The target was a Halobacterial output domain-containing protein from Halopelagius, possibly a single domain of it, and the binder was a 93-residue minibinder.

Target sequence: MNESDTSPGPNGGDDIGMRIVNEVAAALERDPMDLEPLAGLVDVDALSSLASTQSVDVSFEYEGLRVSVRTDGSVGVERLDGRRP

Starting binder: SPPPRVEVEIEEVEADDGEPLRLRAEAILLREDPNNPNRATVAAILTGPDGEAVDAMIARLDLGTTRDLPLTVRENDEVIGRARVRVTLIQAQ

Backbone model:
């Protein structure tokens, strides 16, 4: 039994870049490791800051989808025409 | 040398009900790529007649290139229109 794997810490799941990649991979039914690296396409920290300071959802194109970070910090994935994938 | 400039133009507006949408677009240079001097991250912001932001998209562009960004207009979380916003990254003279 692996002791280090038994309890999630209070910090689990807070990396917005990882959430974006996982959400897009799930929508495309692809392995997250096969997606284009997110850091080369978008500065997710700048995106989050812009969404907060402008009080507007901010989105970008990633792997043929529209990915948005909402003002409450949630991530949405849609088709580029605004439909759900 | 001065930072690059960003130009923006609304190329097309499509309203779902045929109601005219009164929109403006602004563009902001957010960050030059520290590892690639020919690339930067820009934001396109769509605003309504009162100057309120209604949508925003970011994109990474190479100098001298243009991208069309598919912004949307929402009312109560429902898309009521779309705007194709063209953003161009231009090296300052």
């Amino acid at each position: 039994m692996n002791e280090s794997d038994t309890s999630p810490g209070p910090n689990g799941g807070d990396d917005i870049g990882m959430r974006i990649v996982n959400e897009v991979a799930a929508a495309l039914e692809r392995d997250p490791m096969d997606l284009e690296p997110l850091a080369g396409l978008v500065d997710v920290d700048a995106l989050s800051s812009l969404a907060s300071t402008q009080s507007v959802d901010v989105s970008f194109e990633y792997e043929g989808l529209r990915v948005s970070v909402r003002t409450d910090g949630s991530v949405g994935v849609e088709r580029l025409d605004g439909r759900r994938p | 040398s001065p930072p690059p400039r960003v130009e923006v133009e609304i190329e097309e507006v499509e309203a779902d009900d045929g109601e005219p949408l009164r929109l403006r677009a602004e563009a902001i240079l957010l960050r030059e790529d520290p590892n690639n001097p020919n690339r930067a991250t820009v934001a396109a912001i769509l605003t309504g007649p009162d100057g309120e932001a209604v949508d925003a998209m970011i994109a990474r562009l190479d100098l001298g290139t243009t991208r069309d960004l598919p912004l949307t207009v929402r009312e109560n979380d429902e898309v009521i229109g779309r705007a194709r916003v063209r953003v161009t990254l231009i090296q300052a003279q």

The site combined a target strand, Val58 to Glu61, with greasy neighbors such as Val42, Leu47 and Leu50, and charged ones such as Asp43, Arg66 and Glu78. The starting binder laid its fourth strand alongside, pairing backbones at target Ser59. Every structure and binding effect here was inferred by computation, and none was observed experimentally.

## Mutant 1

A15D, M57E and L71F together were predicted to be strongly deleterious. Binder Met57 had rested against target Ser59, Phe60 and Arg66, whereas Leu71 only grazed Arg66 and Ala15 made no lasting contact. The mutant could not be placed reliably. Perhaps a carboxylate was too costly to shield from water at position 57.

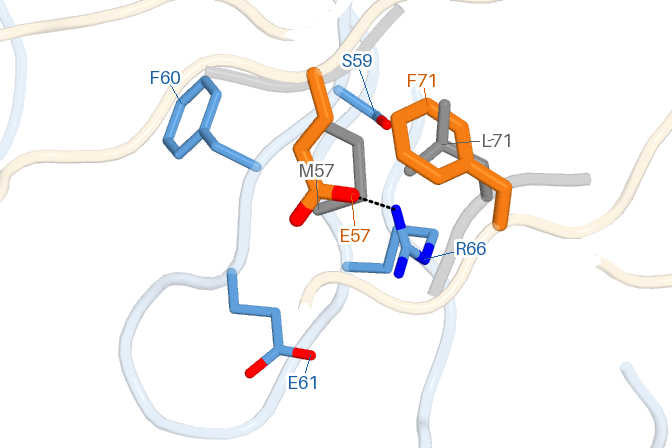
M57E and L71F near target Ser59, Phe60, Glu61 and Arg66, with old side chains gray, new ones orange and target residues blue. Dashes in these pictures mark polar contacts in a single prediction; the text goes by what most predictions agree on, which may be fewer bonds.

## Mutant 2

With V54A, R74N and R82K, the modelled interaction got much weaker. Binder Arg74 had formed a salt bridge with target Glu78, Arg82 had hydrogen-bonded to the backbone of target Asp81, and Val54 had brushed target Val56. No replacement kept a steady contact. Short, neutral asparagine could supply neither arginine's reach nor its charge.

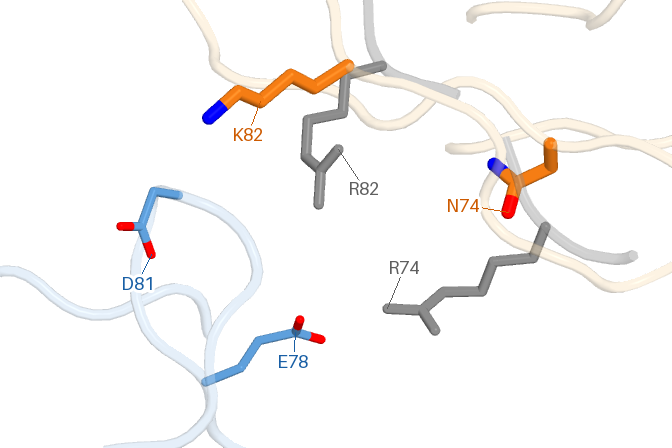
R74N and R82K with target Glu78 and Asp81.

## Mutant 3

M57F with R60P gave a better predicted binder. Binder Phe57 covered the same target residues as methionine and added Glu61, suggesting that a broad ring suited this strand surface. Pro60 gave up arginine's hydrogen bond to the target Gly40 backbone and merely skimmed Leu41. Binder Ile58 gained contact with target Val58, while Ala56 lost one hydrogen bond to target Ser59 but stayed paired with it. Both substitutions entered the working design.

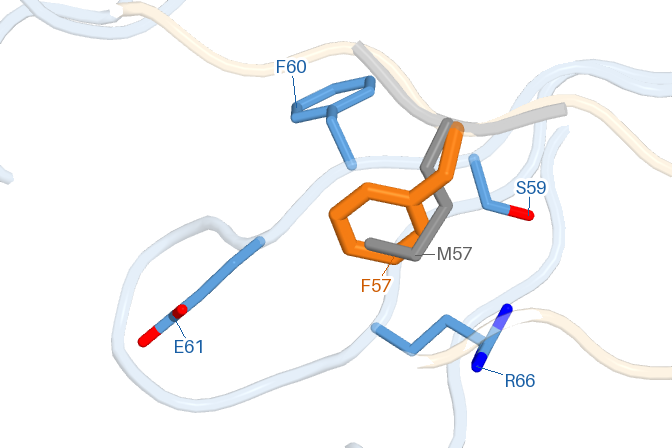
M57F beside target Ser59, Phe60, Glu61 and Arg66.

## Mutant 4

Predicted affinity was far lower with A56R and V79L. Binder Ala56 had sat against target Val58, its backbone paired with Asp57 and Ser59. Arginine reached target Gln54 and Val56 instead, keeping only the Ser59 pairing, and binder Ile45 lost Gln54. Leu79 and Arg82 of the binder settled against target Gly82 and Asp81, but these gains apparently could not offset the disturbed strand.

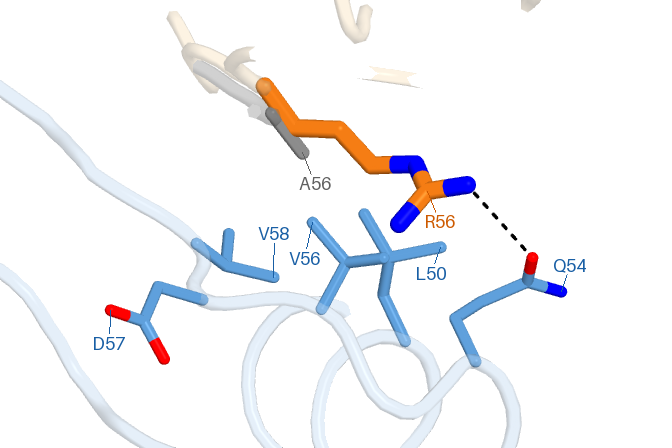
A56R among target Leu50, Gln54, Val56, Asp57 and Val58.

## Mutant 5

The I45V and P60A mutant was markedly inferior by the score. Binder Ile45 had leaned on target Gln54, and Pro60 had lain lightly against Leu41. No dependable complex emerged, which such modest contacts did not readily explain.

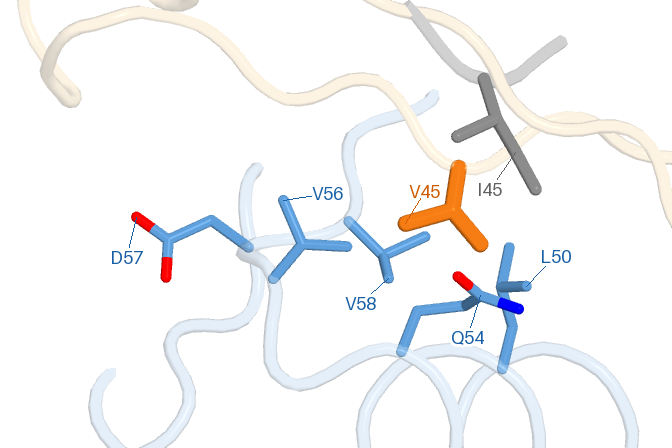
I45V, laid onto the earlier design's pose, near target Leu50, Gln54, Val56, Asp57 and Val58.

## Mutant 6

F57L and I58M made a much poorer predicted binder. Of the target residues under the phenylalanine ring, binder Leu57 retained only Ser59. Met58 kept the backbone pairing and the contacts with target Val42 and Leu47, trading Val58 for Phe60. Hydrophobicity alone seemed insufficient at position 57, although the more flexible residue at 58 may also have cost something.

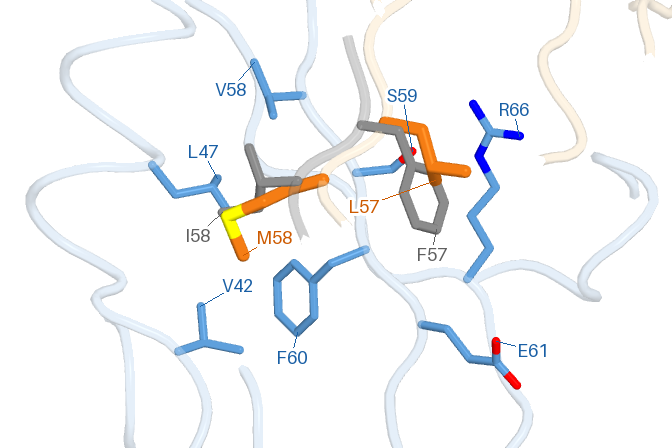
F57L and I58M with target Val42, Leu47, Val58 to Glu61, and Arg66.

## Mutant 7

Combining R31K, D55H and A56I weakened the modelled interaction sharply. Binder Lys31 lost arginine's salt bridges to target Asp43 and Asp45. His55 exchanged a salt bridge with target Arg66 for contact with Asp57 and a hydrogen bond to Ser59. Ile56 stayed backbone-paired but touched target Val56 rather than Val58.

The binder also shifted, losing side-chain contacts around target Gln54 and gaining some near Arg66 and Gly82, while its Arg74 approached the like-charged target Arg70. Lost charge pairs and added bulk were both plausible causes.

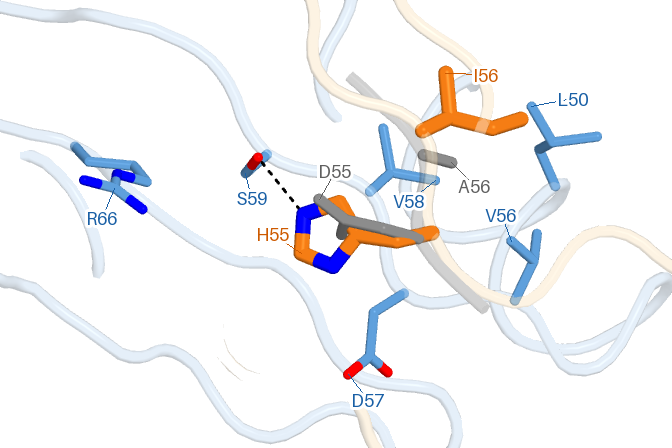
D55H and A56I with target Leu50, Val56 to Ser59, and Arg66.

## Mutant 8

A53L plus T72R lowered predicted affinity substantially. Binder Leu53 touched target Val56, as alanine had, but Ile45 lost target Gln54. Binder Thr72 had only skimmed target Arg66 and Gly82. Arginine there formed a salt bridge with Glu78 while pressing against Arg66, so repulsion may have outweighed the new attraction.

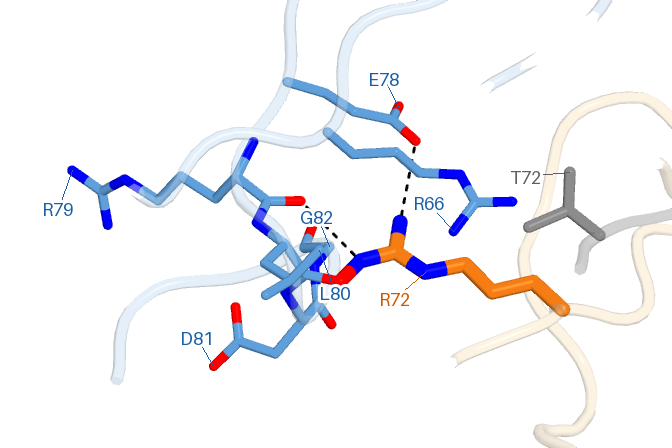
T72R with target Arg66 and Glu78 through Gly82.

## Mutant 9

A53V, F57E and P70T were predicted to be highly deleterious. Binder Ala53 had contacted target Val56, and the Pro70 backbone had hydrogen-bonded to target Arg66. The mutant had no trustworthy placement. As in the first mutant, glutamate at 57 was a suspect, here replacing a ring with a charge close to target Glu61.

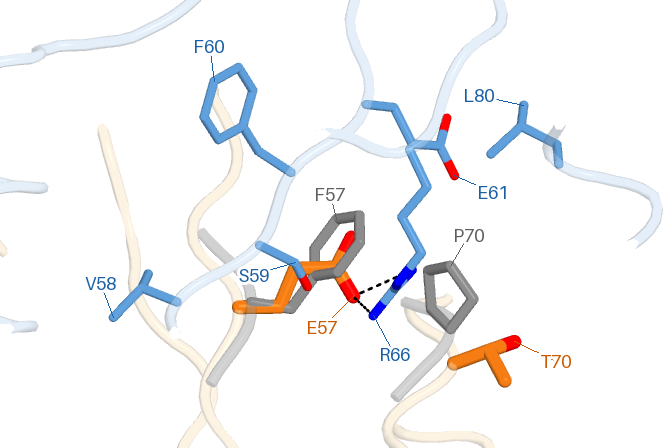
F57E and P70T near target Val58 to Glu61, Arg66 and Leu80.

## Mutant 10

By the score, D55Q with F57D and R74N was far inferior. These substitutions removed the binder's ring at 57 and the charges that had paired with target Arg66 and Glu78. The binding geometry was left unresolved, and any of these losses could have contributed.

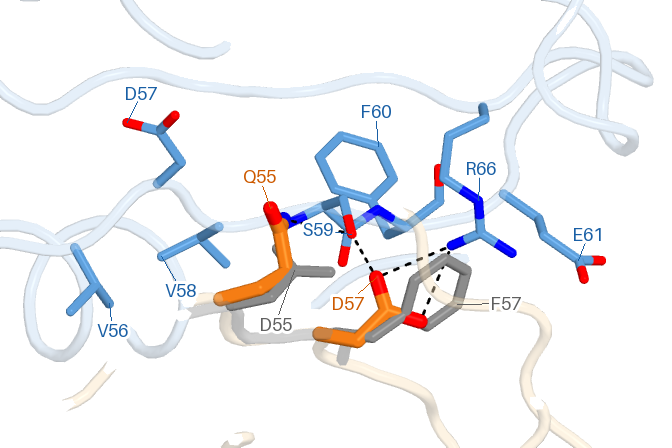
D55Q and F57D near target Val56 to Glu61 and Arg66.

## Mutant 11

A56L, L71D and V79K yielded a far poorer predicted binder, without a credible docked arrangement. Binder Leu71 and Val79 had been marginal neighbors of target Arg66 and Gly82, so making them charged may have affected the binder's own sheet. Leucine at 56 again put bulk where alanine had fitted against target Val58.

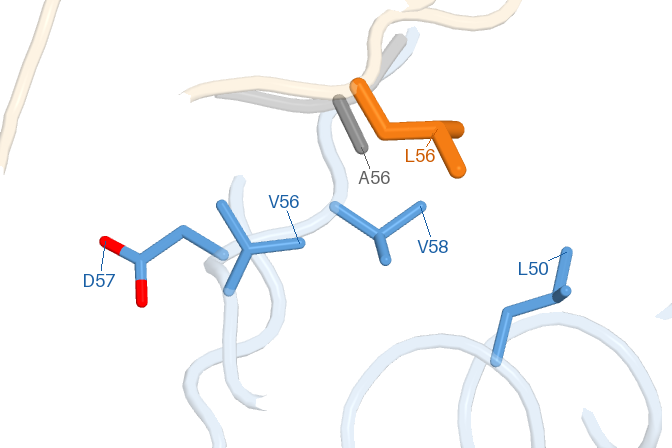
A56L near target Leu50, Val56, Asp57 and Val58.

## Mutant 12

The modelled interaction became much weaker with A56E and R74Y, and the binder's position was uncertain. Glutamate brought size and charge to the strand pairing beside target Asp57 and Val58, while tyrosine could not replace the salt bridge to target Glu78. Arginine, isoleucine, leucine and glutamate at 56 had now all accompanied large losses, hinting at limited room.

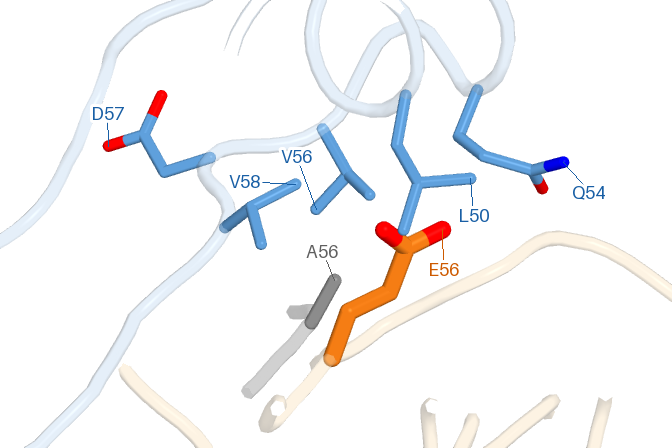
A56E near target Leu50, Gln54, Val56, Asp57 and Val58.

## Mutant 13

R31E, A53W and P70Q sent predicted affinity far lower. Reversing the charge at binder position 31 ended its contacts with target Asp43 and Asp45. Trp53 spread over target Val56 and Gln54, possibly displacing binder Ile45, which lost Gln54. Gln70 preserved the backbone hydrogen bond to target Arg66 and added contact with Asp81. Once more, new contacts did not guarantee improvement.

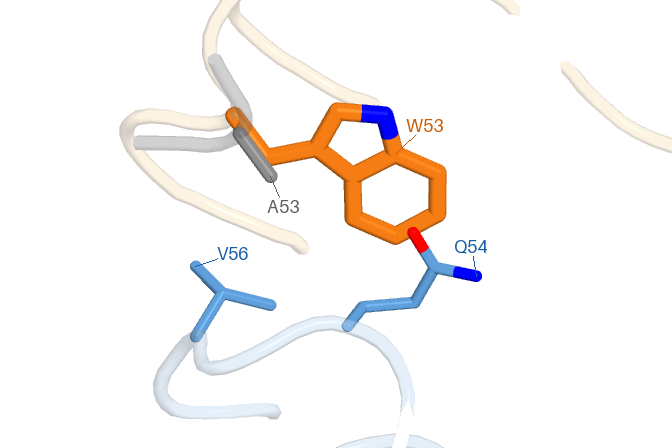
A53W beside target Gln54 and Val56.

## Mutant 14

L71Q with T72E was predicted to be deleterious. Both binder positions lost their faint contact with target Arg66, and position 72 also lost Gly82. Glutamate might have been expected to pair with that arginine, but no steady salt bridge formed.

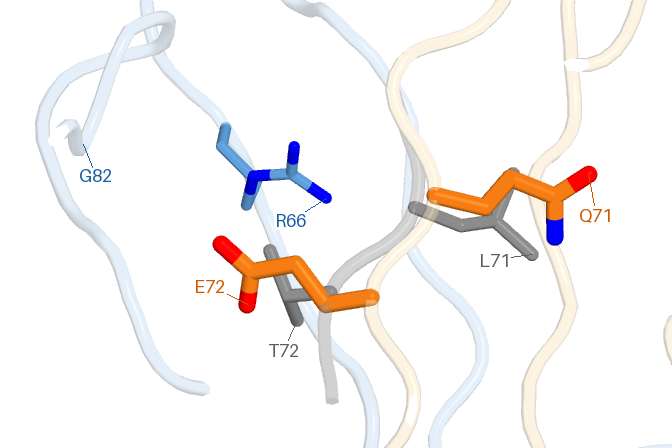
L71Q and T72E near target Arg66 and Gly82.

## Mutant 15

The R31H, F57Y and T72Y mutant was superior by the score. Binder Tyr72 lay against target Arg66 and Gly82 and hydrogen-bonded to the Gly82 backbone. A neutral ring can lie along an arginine without repulsion, which may explain why tyrosine suited a spot where neither charge had helped.

Binder Tyr57 kept target Ser59, Phe60 and Arg66 but not Glu61, and His31 rested on target Asp43 without the former salt bridges. Binder Ile58 switched from target Val58 to Phe60, and Arg67 lost its salt bridge with target Glu61. All three substitutions joined the working design, their separate contributions unknown.

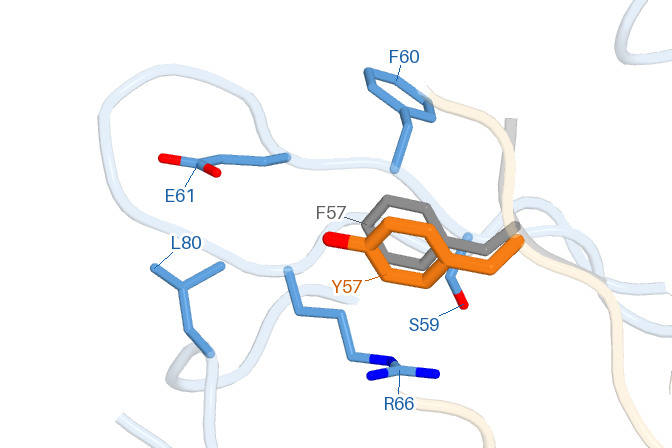
F57Y with target Ser59, Phe60, Glu61, Arg66 and Leu80.

## Mutant 16

I45L and V54A weakened the modelled interaction. Locally little changed, as binder Leu45 still met target Gln54 and Ala54 still grazed Val56. Elsewhere, binder Ile58 exchanged target Phe60 for Leu50 and Val58, and Arg67 regained target Glu61. Binder Leu30, however, lost target Ala46 and Leu50, and that loss of helix contact may have tipped the balance.

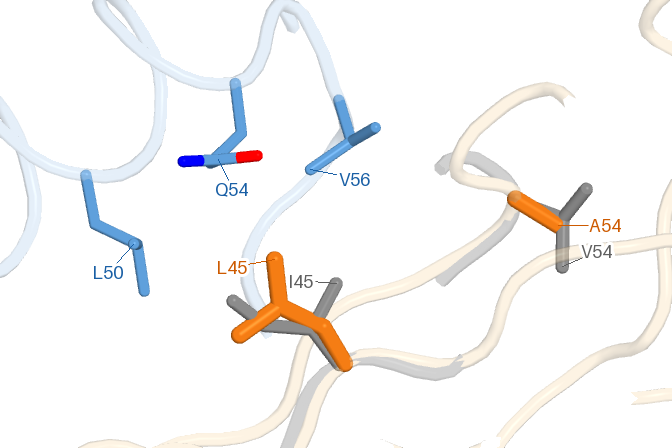
I45L and V54A near target Leu50, Gln54 and Val56.

## What the predictions favored

Mutant 15 was the best design overall. It carried R31H, M57Y, R60P and T72Y relative to the start and was a far better predicted binder, with a confidently modelled interface.

Final binder: SPPPRVEVEIEEVEADDGEPLRLRAEAILLHEDPNNPNRATVAAILTGPDGEAVDAYIAPLDLGTTRDLPLYVRENDEVIGRARVRVTLIQAQ

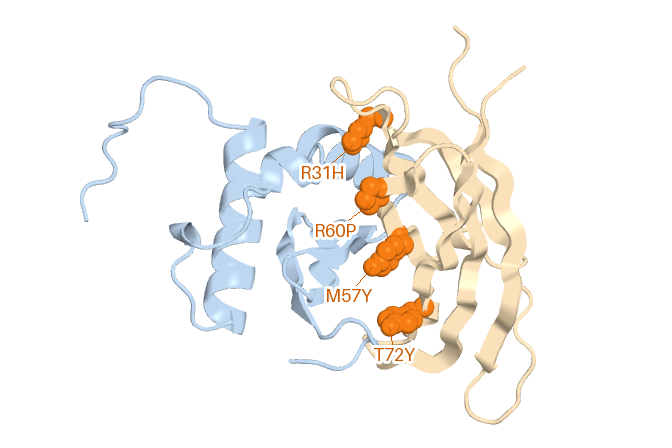
The final complex, with the target pale blue, the binder pale orange and side chains that differ from the start as orange spheres.

No substitution was tested alone, so these lessons remained inferences. The predictions favored a binder strand paired with target Asp57 and Ser59, carrying a small residue at 56, an aromatic ring at 57, and isoleucine at 58 against target Val42, Leu47 and Phe60. Around it, they favored binder Leu30 on the target helix, Ile45 on Gln54 and a small Ala53 on Val56.

Target Arg66 was best served by binder Asp55, the Pro70 backbone and tyrosines at 57 and 72, with binder Arg74 reaching Glu78 despite lying near Arg66. The salt bridges from binder positions 31 and 67 appeared dispensable. The predictions argued against bulk at 53 or 56, an acid or leucine at 57, either charge at 72, and giving up the charges at 55 and 74.